Q: Which surface does this nanobody cover on its target, a bacterial putative restriction endonuclease domain-containing protein?

Target: MTVQLLRRKFTVQQYHKMFELGILTEDERVELIRGEIIEMSPIGTKHAACVKCLNKLLSSKLRDKVLIAIQDPVELSDNSQPQPDVALLKPRDDFYADAHPKPQDIFLLIEVADSTIIYDREEKIPLYAEANIIAVWLVDINEQVVEVYQQPTATGYQFMQKFAGGETLSIPGFSDVTITVNEIFGR

Starting binder: EVQLVESGGGVVQPGGSLRLSCAASGFMSSGAPLYWYRQAAGIERELIATIISAITTLYVDSVKGRFTISRDNSENTMYLQMNSLRAEDTGLYYCARKNKHLPGLNYWGQGTLVTVSS

In silico complex, binder last:
Amino acid sequence: MTVQLLRRKFTVQQYHKMFELGILTEDERVELIRGEIIEMSPIGTKHAACVKCLNKLLSSKLRDKVLIAIQDPVELSDNSQPQPDVALLKPRDDFYADAHPKPQDIFLLIEVADSTIIYDREEKIPLYAEANIIAVWLVDINEQVVEVYQQPTATGYQFMQKFAGGETLSIPGFSDVTITVNEIFGR
Amino acid sequence: EVQLVESGGGVVQPGGSLRLSCAASGFMSSGAPLYWYRQAAGIERELIATIISAITTLYVDSVKGRFTISRDNSENTMYLQMNSLRAEDTGLYYCARKNKHLPGLNYWGQGTLVTVSS
Repeated sequence: MTVQLLRRKFTVQQYHKMFELGILTEDERVELIRGEIIEMSPIGTKHAACVKCLNKLLSSKLRDKVLIAIQDPVELSDNSQPQPDVALLKPRDDFYADAHPKPQDIFLLIEVADSTIIYDREEKIPLYAEANIIAVWLVDINEQVVEVYQQPTATGYQFMQKFAGGETLSIPGFSDVTITVNEIFGR
Repeated sequence: EVQLVESGGGVVQPGGSLRLSCAASGFMSSGAPLYWYRQAAGIERELIATIISAITTLYVDSVKGRFTISRDNSENTMYLQMNSLRAEDTGLYYCARKNKHLPGLNYWGQGTLVTVSS
């Protein structure tokens, strides 16, 4: 018989309290995943460059149709507050100053991955599907490929397709707006 | 501990210009959102402008085209250039920011008074 550890899970409200009381500080690279506080890996130069490119590219193409959040938390449930690399959000009069974005506010989440691709694919993609995030892009820096996930269910996304090179990606909710995978990587 | 200090308020005629500054001290991540709010007498604070990420600026309709927000990356200072000022722009102007892990704005300055009168 194997003894398993019972882990104390935290709610989002308890997680917030830790920041309010200074138990966790703003500069800590953490996120709340299924009630567990997870330390995020350091950001490499290729990862940072890709995020900057996405911000510039998407801002230019979408302008005021969306609000773009960069490496800012989203609140998916009572026990998960991840920090995606890019979020395309519905415009809101408070610019999200009063509350974090929730699943109904989100057109698209983008994760940029280098050494973290397995964690993103195995932990974050299923998390997003369970939260009914309509679409997710997983940008693989090393292979220069974008995995597009759509049609969420409680057990995962029903649709996934890989795109590369000169192939075009459509922006969920904005079918007349497209970008190429090459543009994401600065081509 | 983050502290925010506004400056640059004063008395100006309608049609005039002012430039407000918000100096931040303490830790602040590069590109963290910064907000300008204003409060007229007897009214709740209203959001007027924000600079989110390093390059994206957003404005409410009442100030679009007249106000410009900018940021000095090396000085932890945000600016609000206010042009074509109107009497209804009179009020206390606050800068604010949030701990990104928390909802809501958690850090506020003391405010700087702007008076637009003929």

A: The binder's CDR3 loop lies against target His16, Phe19 and acidic Glu26, while CDR2 covers a hydrophobic strand bearing target Leu67 and Ile70. Several parts of the binder meet the target loop holding Phe95 and Ala97. Numbering is sequential along each chain, not by an antibody scheme. All structures and binding effects here are computed, and none has been tested experimentally.

Q: Tell me whether T56N/L58Y affects binding.

A: It seems to: predicted binding improves, making this the reference, the best design so far and the base for further mutations. Binder Thr56 only grazes target Asn55 and Ser59, whereas Asn56 hydrogen-bonds to both and to the target's Ile68 backbone. Binder Tyr58 keeps leucine's packing against target Leu67 and Phe95 and also bonds to that backbone. Adding polar bonds without sacrificing packing probably helps, though either mutation could be responsible.

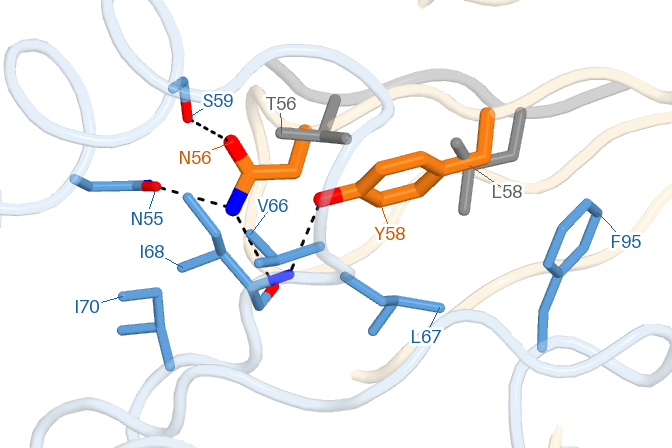
T56N/L58Y near target Asn55, Ser59, Leu67, Ile68 and Phe95, with old side chains gray, new ones orange and target residues blue. Dashes in these pictures mark polar contacts in a single prediction; the text follows the consensus of the predictions, so the two can differ.

Q: Where does N99H/K100S land relative to the reference?

A: Above it in the predictions, so it takes over. Binder His99 retains asparagine's contact with target Glu26 and also reaches Phe19. Binder Ser100 gives up lysine's contacts with target Pro73, Gln83 and His100 to hydrogen-bond with Glu26 through both side chain and backbone. Nearby, binder Lys98 gains a salt bridge to target Asp72. A closer fit around the glutamate may explain the gain.

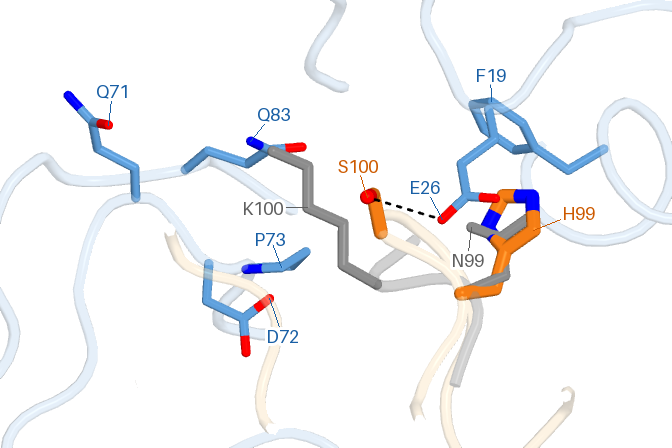
N99H/K100S with target Phe19, Glu26, Pro73 and Gln83.

Q: Would you keep F27N/I52W/K98N/P103N or drop it?

A: Drop it; modelled binding suffers badly. Binder Asn27 loses phenylalanine's packing against target Glu26 and Asp27, and binder Asn98 loses the salt bridge to target Asp72. Binder Asn103 leaves target His16 for Ala99. Binder Trp52 touches more of the target strand than isoleucine does, but the pose shifts and binder Leu47 comes off target Asp94 and Phe95. Local gains can accompany a poorer overall fit.

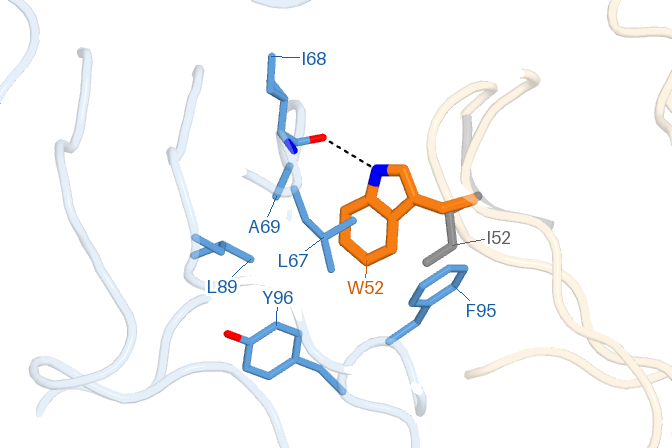
I52W near target Leu67, Ile68, Ala69 and Phe95, with the old binder laid onto the new pose.

Q: Is it true that T50S/G104Q would leave binding unaffected?

A: Yes, essentially, by prediction, and the reference stays. Binder Ser50 rests against target Phe95 as threonine does. Binder Gln104 loses glycine's backbone bond to target Ala97, while binder Lys98 moves from target Asp72 and His100 to Tyr96 and Ala97. These exchanges may cancel out.

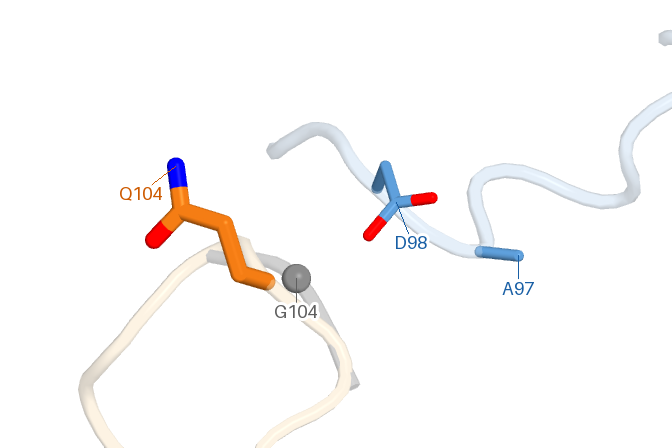
G104Q beside target Ala97 and Asp98.

Q: Would P33N/I52R/H101Y/N106H be expected to raise or lower binding?

A: Raise it, most likely, and this becomes the reference. Binder Asn33 hydrogen-bonds to target Asp72, which proline hardly reaches. Binder Arg52 forms a salt bridge with that aspartate, keeps isoleucine's contact with target Leu67 and bonds to the target's Phe95 backbone. Arginine plausibly suits this spot because its long stem can pack while its tip pairs with an acid.

Binder Tyr101 stays against target Phe19 and trades histidine's Glu26 contacts for Val30. Binder position 106 makes no lasting contact before or after, and binder Phe27 loses its packing. No single mutation can claim the gain.

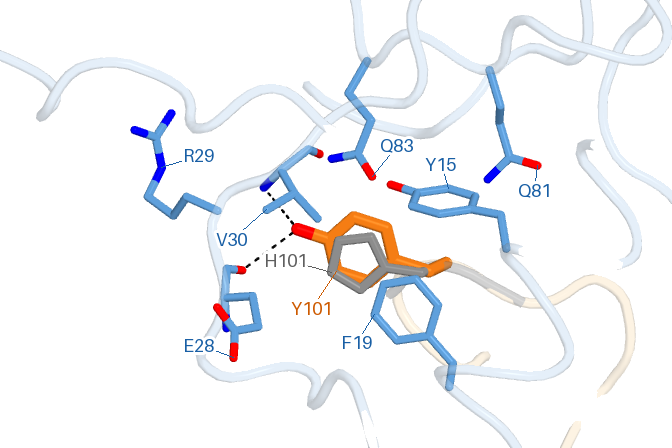
H101Y among target Phe19, Glu28, Val30, Gln81 and Gln83.

Q: Is S53T/A54L likely to make the binder stickier?

A: No, predicted binding is about the same, so neither mutation is carried forward. Binder Thr53 meets target Ile70 just as serine does. Binder Leu54, like alanine, finds no steady partner, so its extra hydrophobic surface apparently goes unused.

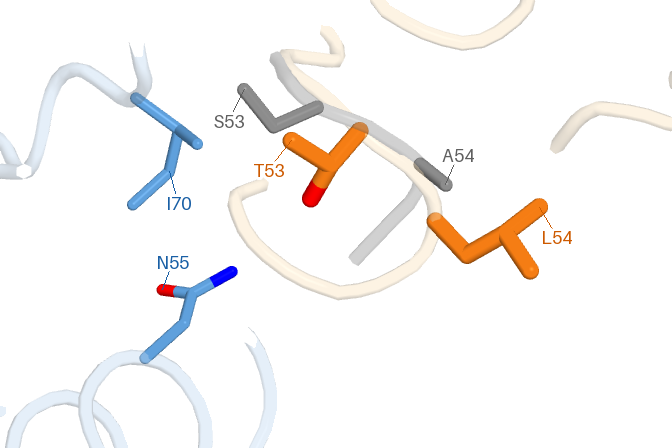
S53T/A54L near target Asn55 and Ile70.

Q: Tell me whether N56S/K98S/L102R/G104M affects binding.

A: It seems to: predicted binding weakens sharply, and no reliable arrangement of the complex emerges. In the reference, binder Asn56, Lys98 and Gly104 all make hydrogen bonds, and binder Leu102 nestles against target His16, Phe19 and Glu20. Arginine may fit that partly aromatic patch poorly, but there are no trustworthy new contacts to show the cause.

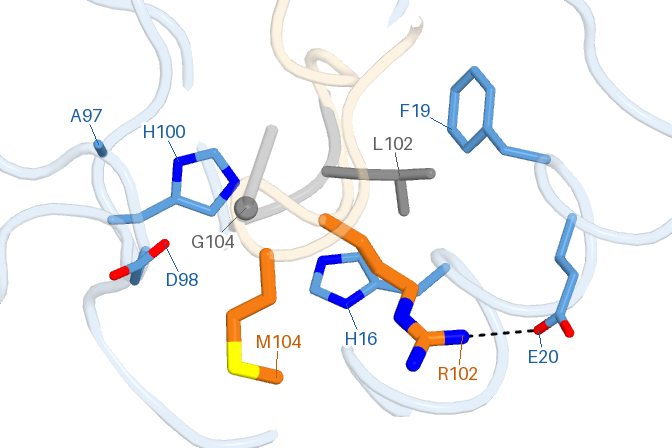
L102R/G104M with target His16, Phe19, Glu20 and Ala97.

Q: Where does Y35F/L102Y land against the reference?

A: Below it, as modelled. Lacking tyrosine's hydroxyl, binder Phe35 still touches target Ala97 but loses the bond to the target's Phe95 backbone. Binder Tyr102 keeps target His16 and Glu20, yet loses leucine's packing with Phe19 and its backbone bond to target His100. The missing hydroxyl, the bulkier ring at 102, or both could be costly.

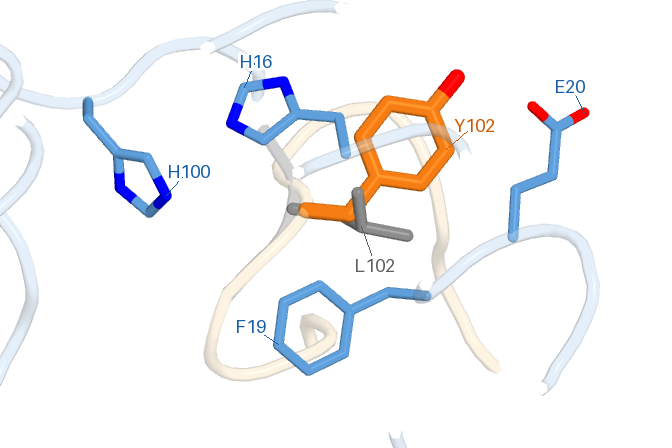
L102Y beside target His16, Phe19, Glu20 and His100.

Q: Would you keep or drop S53T/I55G/Y58K/P103A?

A: Drop it; binding is predicted to suffer. Binder Gly55 has no side chain to replace isoleucine against target Asn55 and Lys56, binder Thr53 only brushes target Ile70, and binder Ala103 leaves target His16. Binder Lys58 swaps the bond to target Ile68 for others and pairs with target Asp64, but binder Lys64 loses its own bridge to that acid. The new salt bridge may therefore add little.

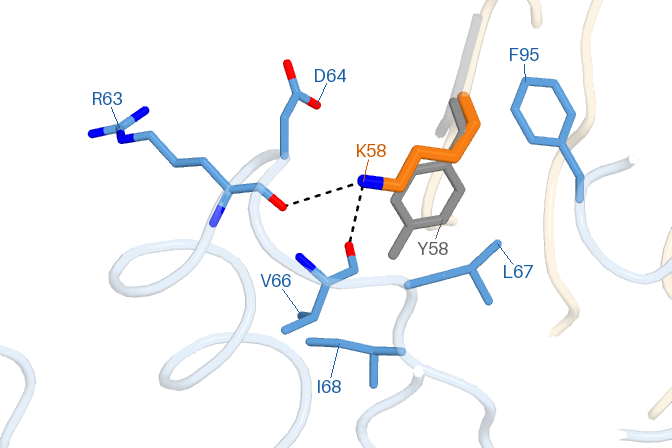
Y58K with target Arg63, Asp64, Val66, Leu67 and Phe95.

Q: Is it true that A54L/S100R would make no difference?

A: Yes, computed binding is essentially level, and the reference stands. Binder Leu54 again has no stable contact. Binder Arg100 loses serine's side-chain bond to target Glu26 but keeps the backbone bond and reaches the target's Gln71 backbone. This position seems to tolerate quite different side chains.

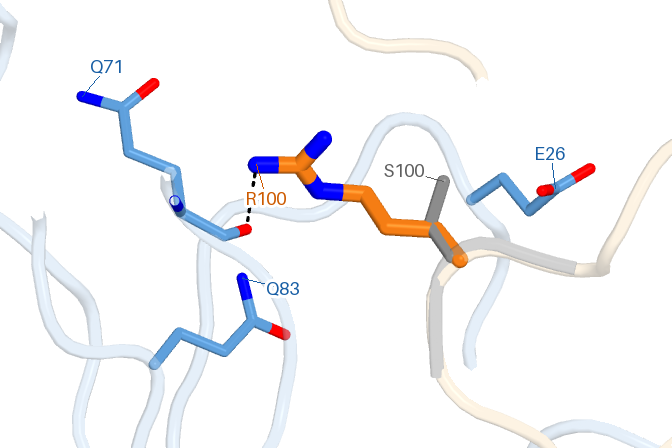
S100R near target Glu26, Gln71 and Gln83.

Q: Relative to the reference, should T50L/Y58L/L102E/P103T raise or lower binding?

A: Lower it greatly, by prediction, and the binder cannot be placed with confidence. The mutations disturb two regions: binder Thr50 and Tyr58 against target Phe95, and binder Leu102 and Pro103 against target His16. A glutamate at 102 might be repelled by target Glu20, but that is conjecture.

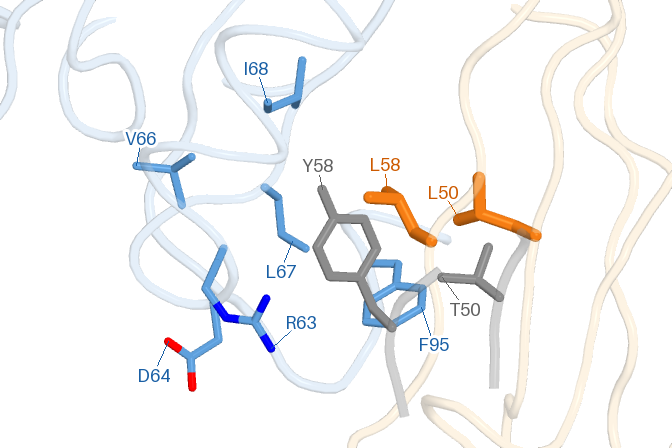
T50L/Y58L with target Leu67, Ile68 and Phe95.

Q: Is S53T/N56I/Y58A/P103A likely to be stickier?

A: No, it is expected to be far less sticky. Binder Ile56 touches target Ile68 but cannot make asparagine's bonds to Asn55 and Ser59. Binder Ala58 retains only target Phe95 among tyrosine's partners, and binder Arg52 also leaves target Leu67. Binder Thr53 moves from target Ile70 to Asn55, and binder Ala103 from target His16 to Ala99, apparently without making up for those losses.

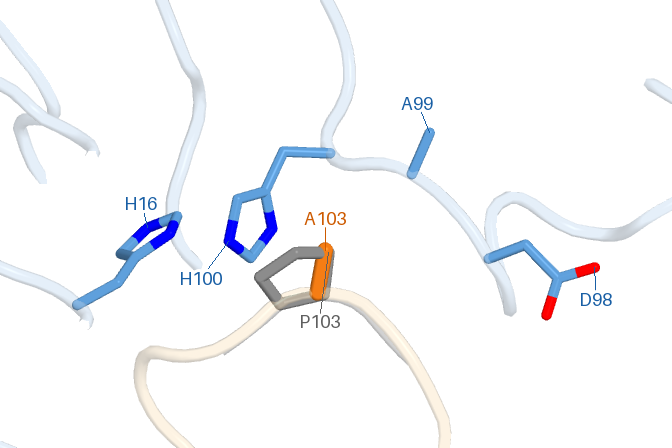
P103A near target His16, Ala99 and His100.

Q: Tell me whether N33P/S53I/K98G/L102I changes binding.

A: It seems to: modelled binding weakens. Binder Pro33 loses the hydrogen bond to target Asp72, and binder Gly98 and Ile102 each lose one to target His100. Both new isoleucines preserve their predecessors' packing, so the missing polar bonds are a plausible cause, along with losses at binder Tyr35, Arg52 and Leu105.

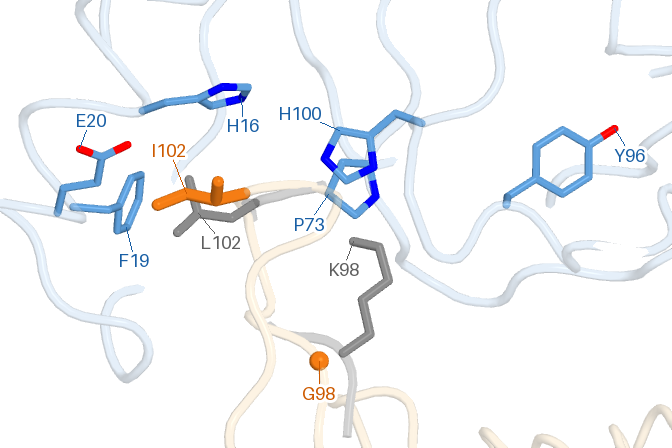
K98G/L102I with target His16, Phe19, Glu20 and His100.

Q: Where does Y58A/K98Q/S100P/L105Y stand relative to the reference?

A: Below it in predicted binding. Binder Ala58 again loses target Leu67 and Ile68, and binder Gln98 drops lysine's bond to target His100. Binder Pro100 has neither a hydroxyl nor a backbone NH, so it merely rests against target Glu26. Binder Tyr105 loses leucine's contact with target Ala97. With losses at every site, the blame cannot be assigned.

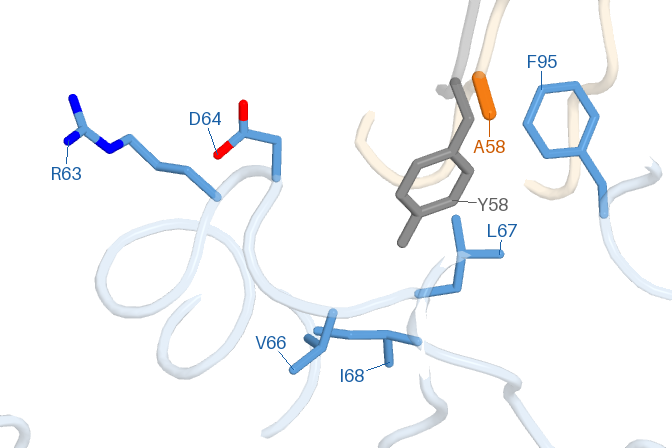
Y58A beside target Leu67, Ile68 and Phe95.

Q: Would you keep S53T/K98P/S100R/L102I?

A: I would drop it; computed binding falls steeply. Binder Thr53 leaves target Ile70, binder Pro98 and Ile102 lose their bonds to target His100, and binder Asn33 releases target Asp72. Binder Arg100 still holds target Glu26. Since S53T and S100R each appear in neutral designs, suspicion falls on the other two mutations, perhaps through proline reshaping CDR3, or on the combination.

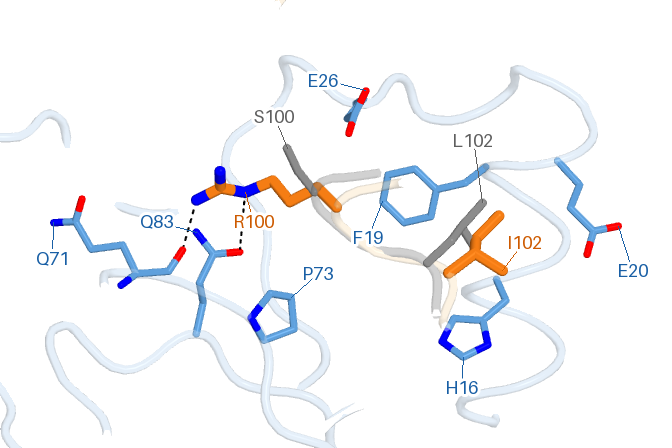
S100R/L102I among target His16, Phe19, Glu20, Glu26 and Gln71.

Q: Is it true that N56L/H99N would leave binding unaffected?

A: No, it is predicted to drop. Binder Leu56 lies against target Asn55 and Ile68 but forfeits the hydrogen bonds to Asn55 and Ser59. Binder Asn99 keeps target Glu26 and loses histidine's contact with Phe19. This suggests that polarity at 56, the ring at 99, or both contribute.

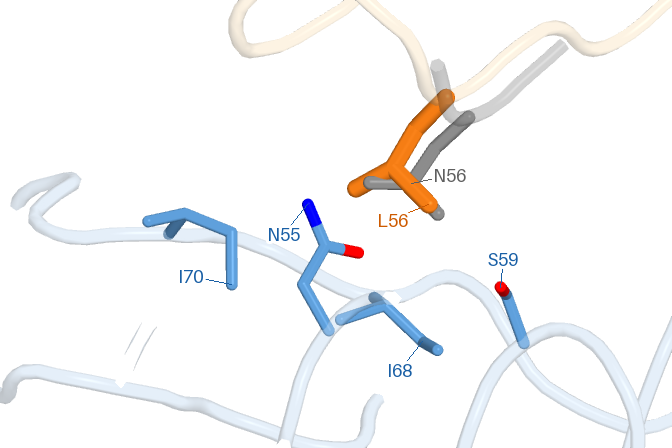
N56L near target Asn55, Ser59 and Ile68.

Q: Would you expect Y58A/S100P to raise or lower binding?

A: Lower it, according to the predictions. Binder Ala58 loses tyrosine's hold on target Leu67 and Ile68, and binder Pro100 loses both of serine's bonds to target Glu26. Binder Arg52, Val60 and Lys64 also shed contacts, hinting that the tyrosine supports its neighbours, although the two mutations are not separated.

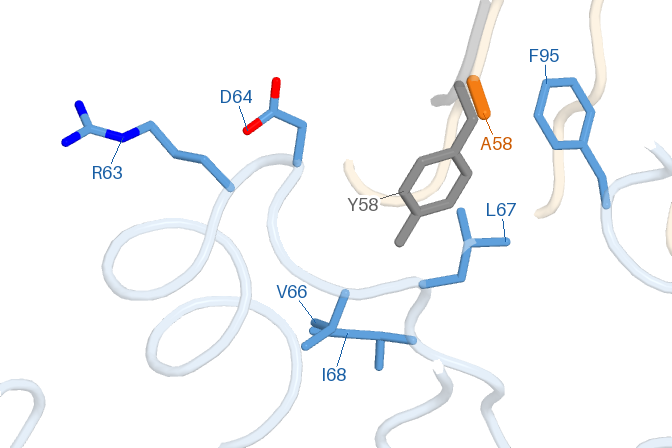
Y58A with target Asp64, Leu67, Ile68 and Phe95.

Q: Which design comes out best overall?

A: The one carrying P33N/I52R/T56N/L58Y/N99H/K100S/H101Y/N106H. It is predicted to bind far better than the starting binder, with a confidently modelled interface.

Its sequence: EVQLVESGGGVVQPGGSLRLSCAASGFMSSGANLYWYRQAAGIERELIATIRSAINTYYVDSVKGRFTISRDNSENTMYLQMNSLRAEDTGLYYCARKHSYLPGLHYWGQGTLVTVSS

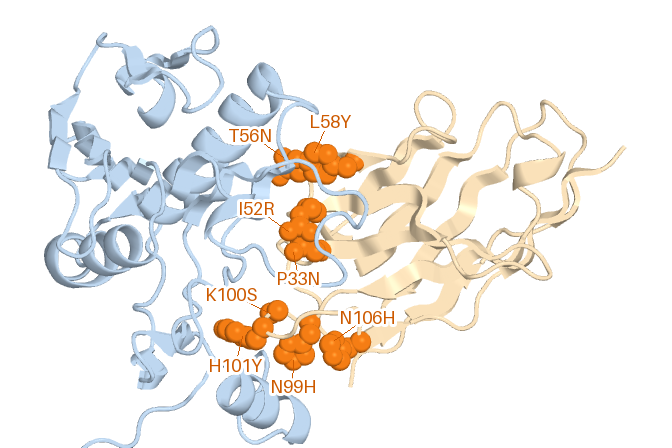
The whole final complex, with the target pale blue, the binder pale orange and side chains that differ from the start as orange spheres.

Q: What does this target want from a binder?

A: The predictions favor packing combined with hydrogen bonding, though mutations come in groups and individual roles are inferred. Around target Leu67 and Phe95, that means binder Tyr58 and Tyr35, whose hydroxyls can reach the target backbone. Target Asn55 and Ser59 suit a polar partner such as binder Asn56. The acids suit donors and positive charges: binder Asn33 and Arg52 for target Asp72, and binder Arg97 and Ser100 for target Glu26. Target Phe19 is best covered by binder His99, Tyr101 and Leu102.

The binder seems to tolerate serine at 50, leucine at 54 and arginine at 100, without benefit. The predictions disfavor designs that replace binder Tyr58, Lys98, Leu102 or Pro103, make position 56 hydrophobic, or put proline at 100, where the backbone needs to offer a hydrogen bond.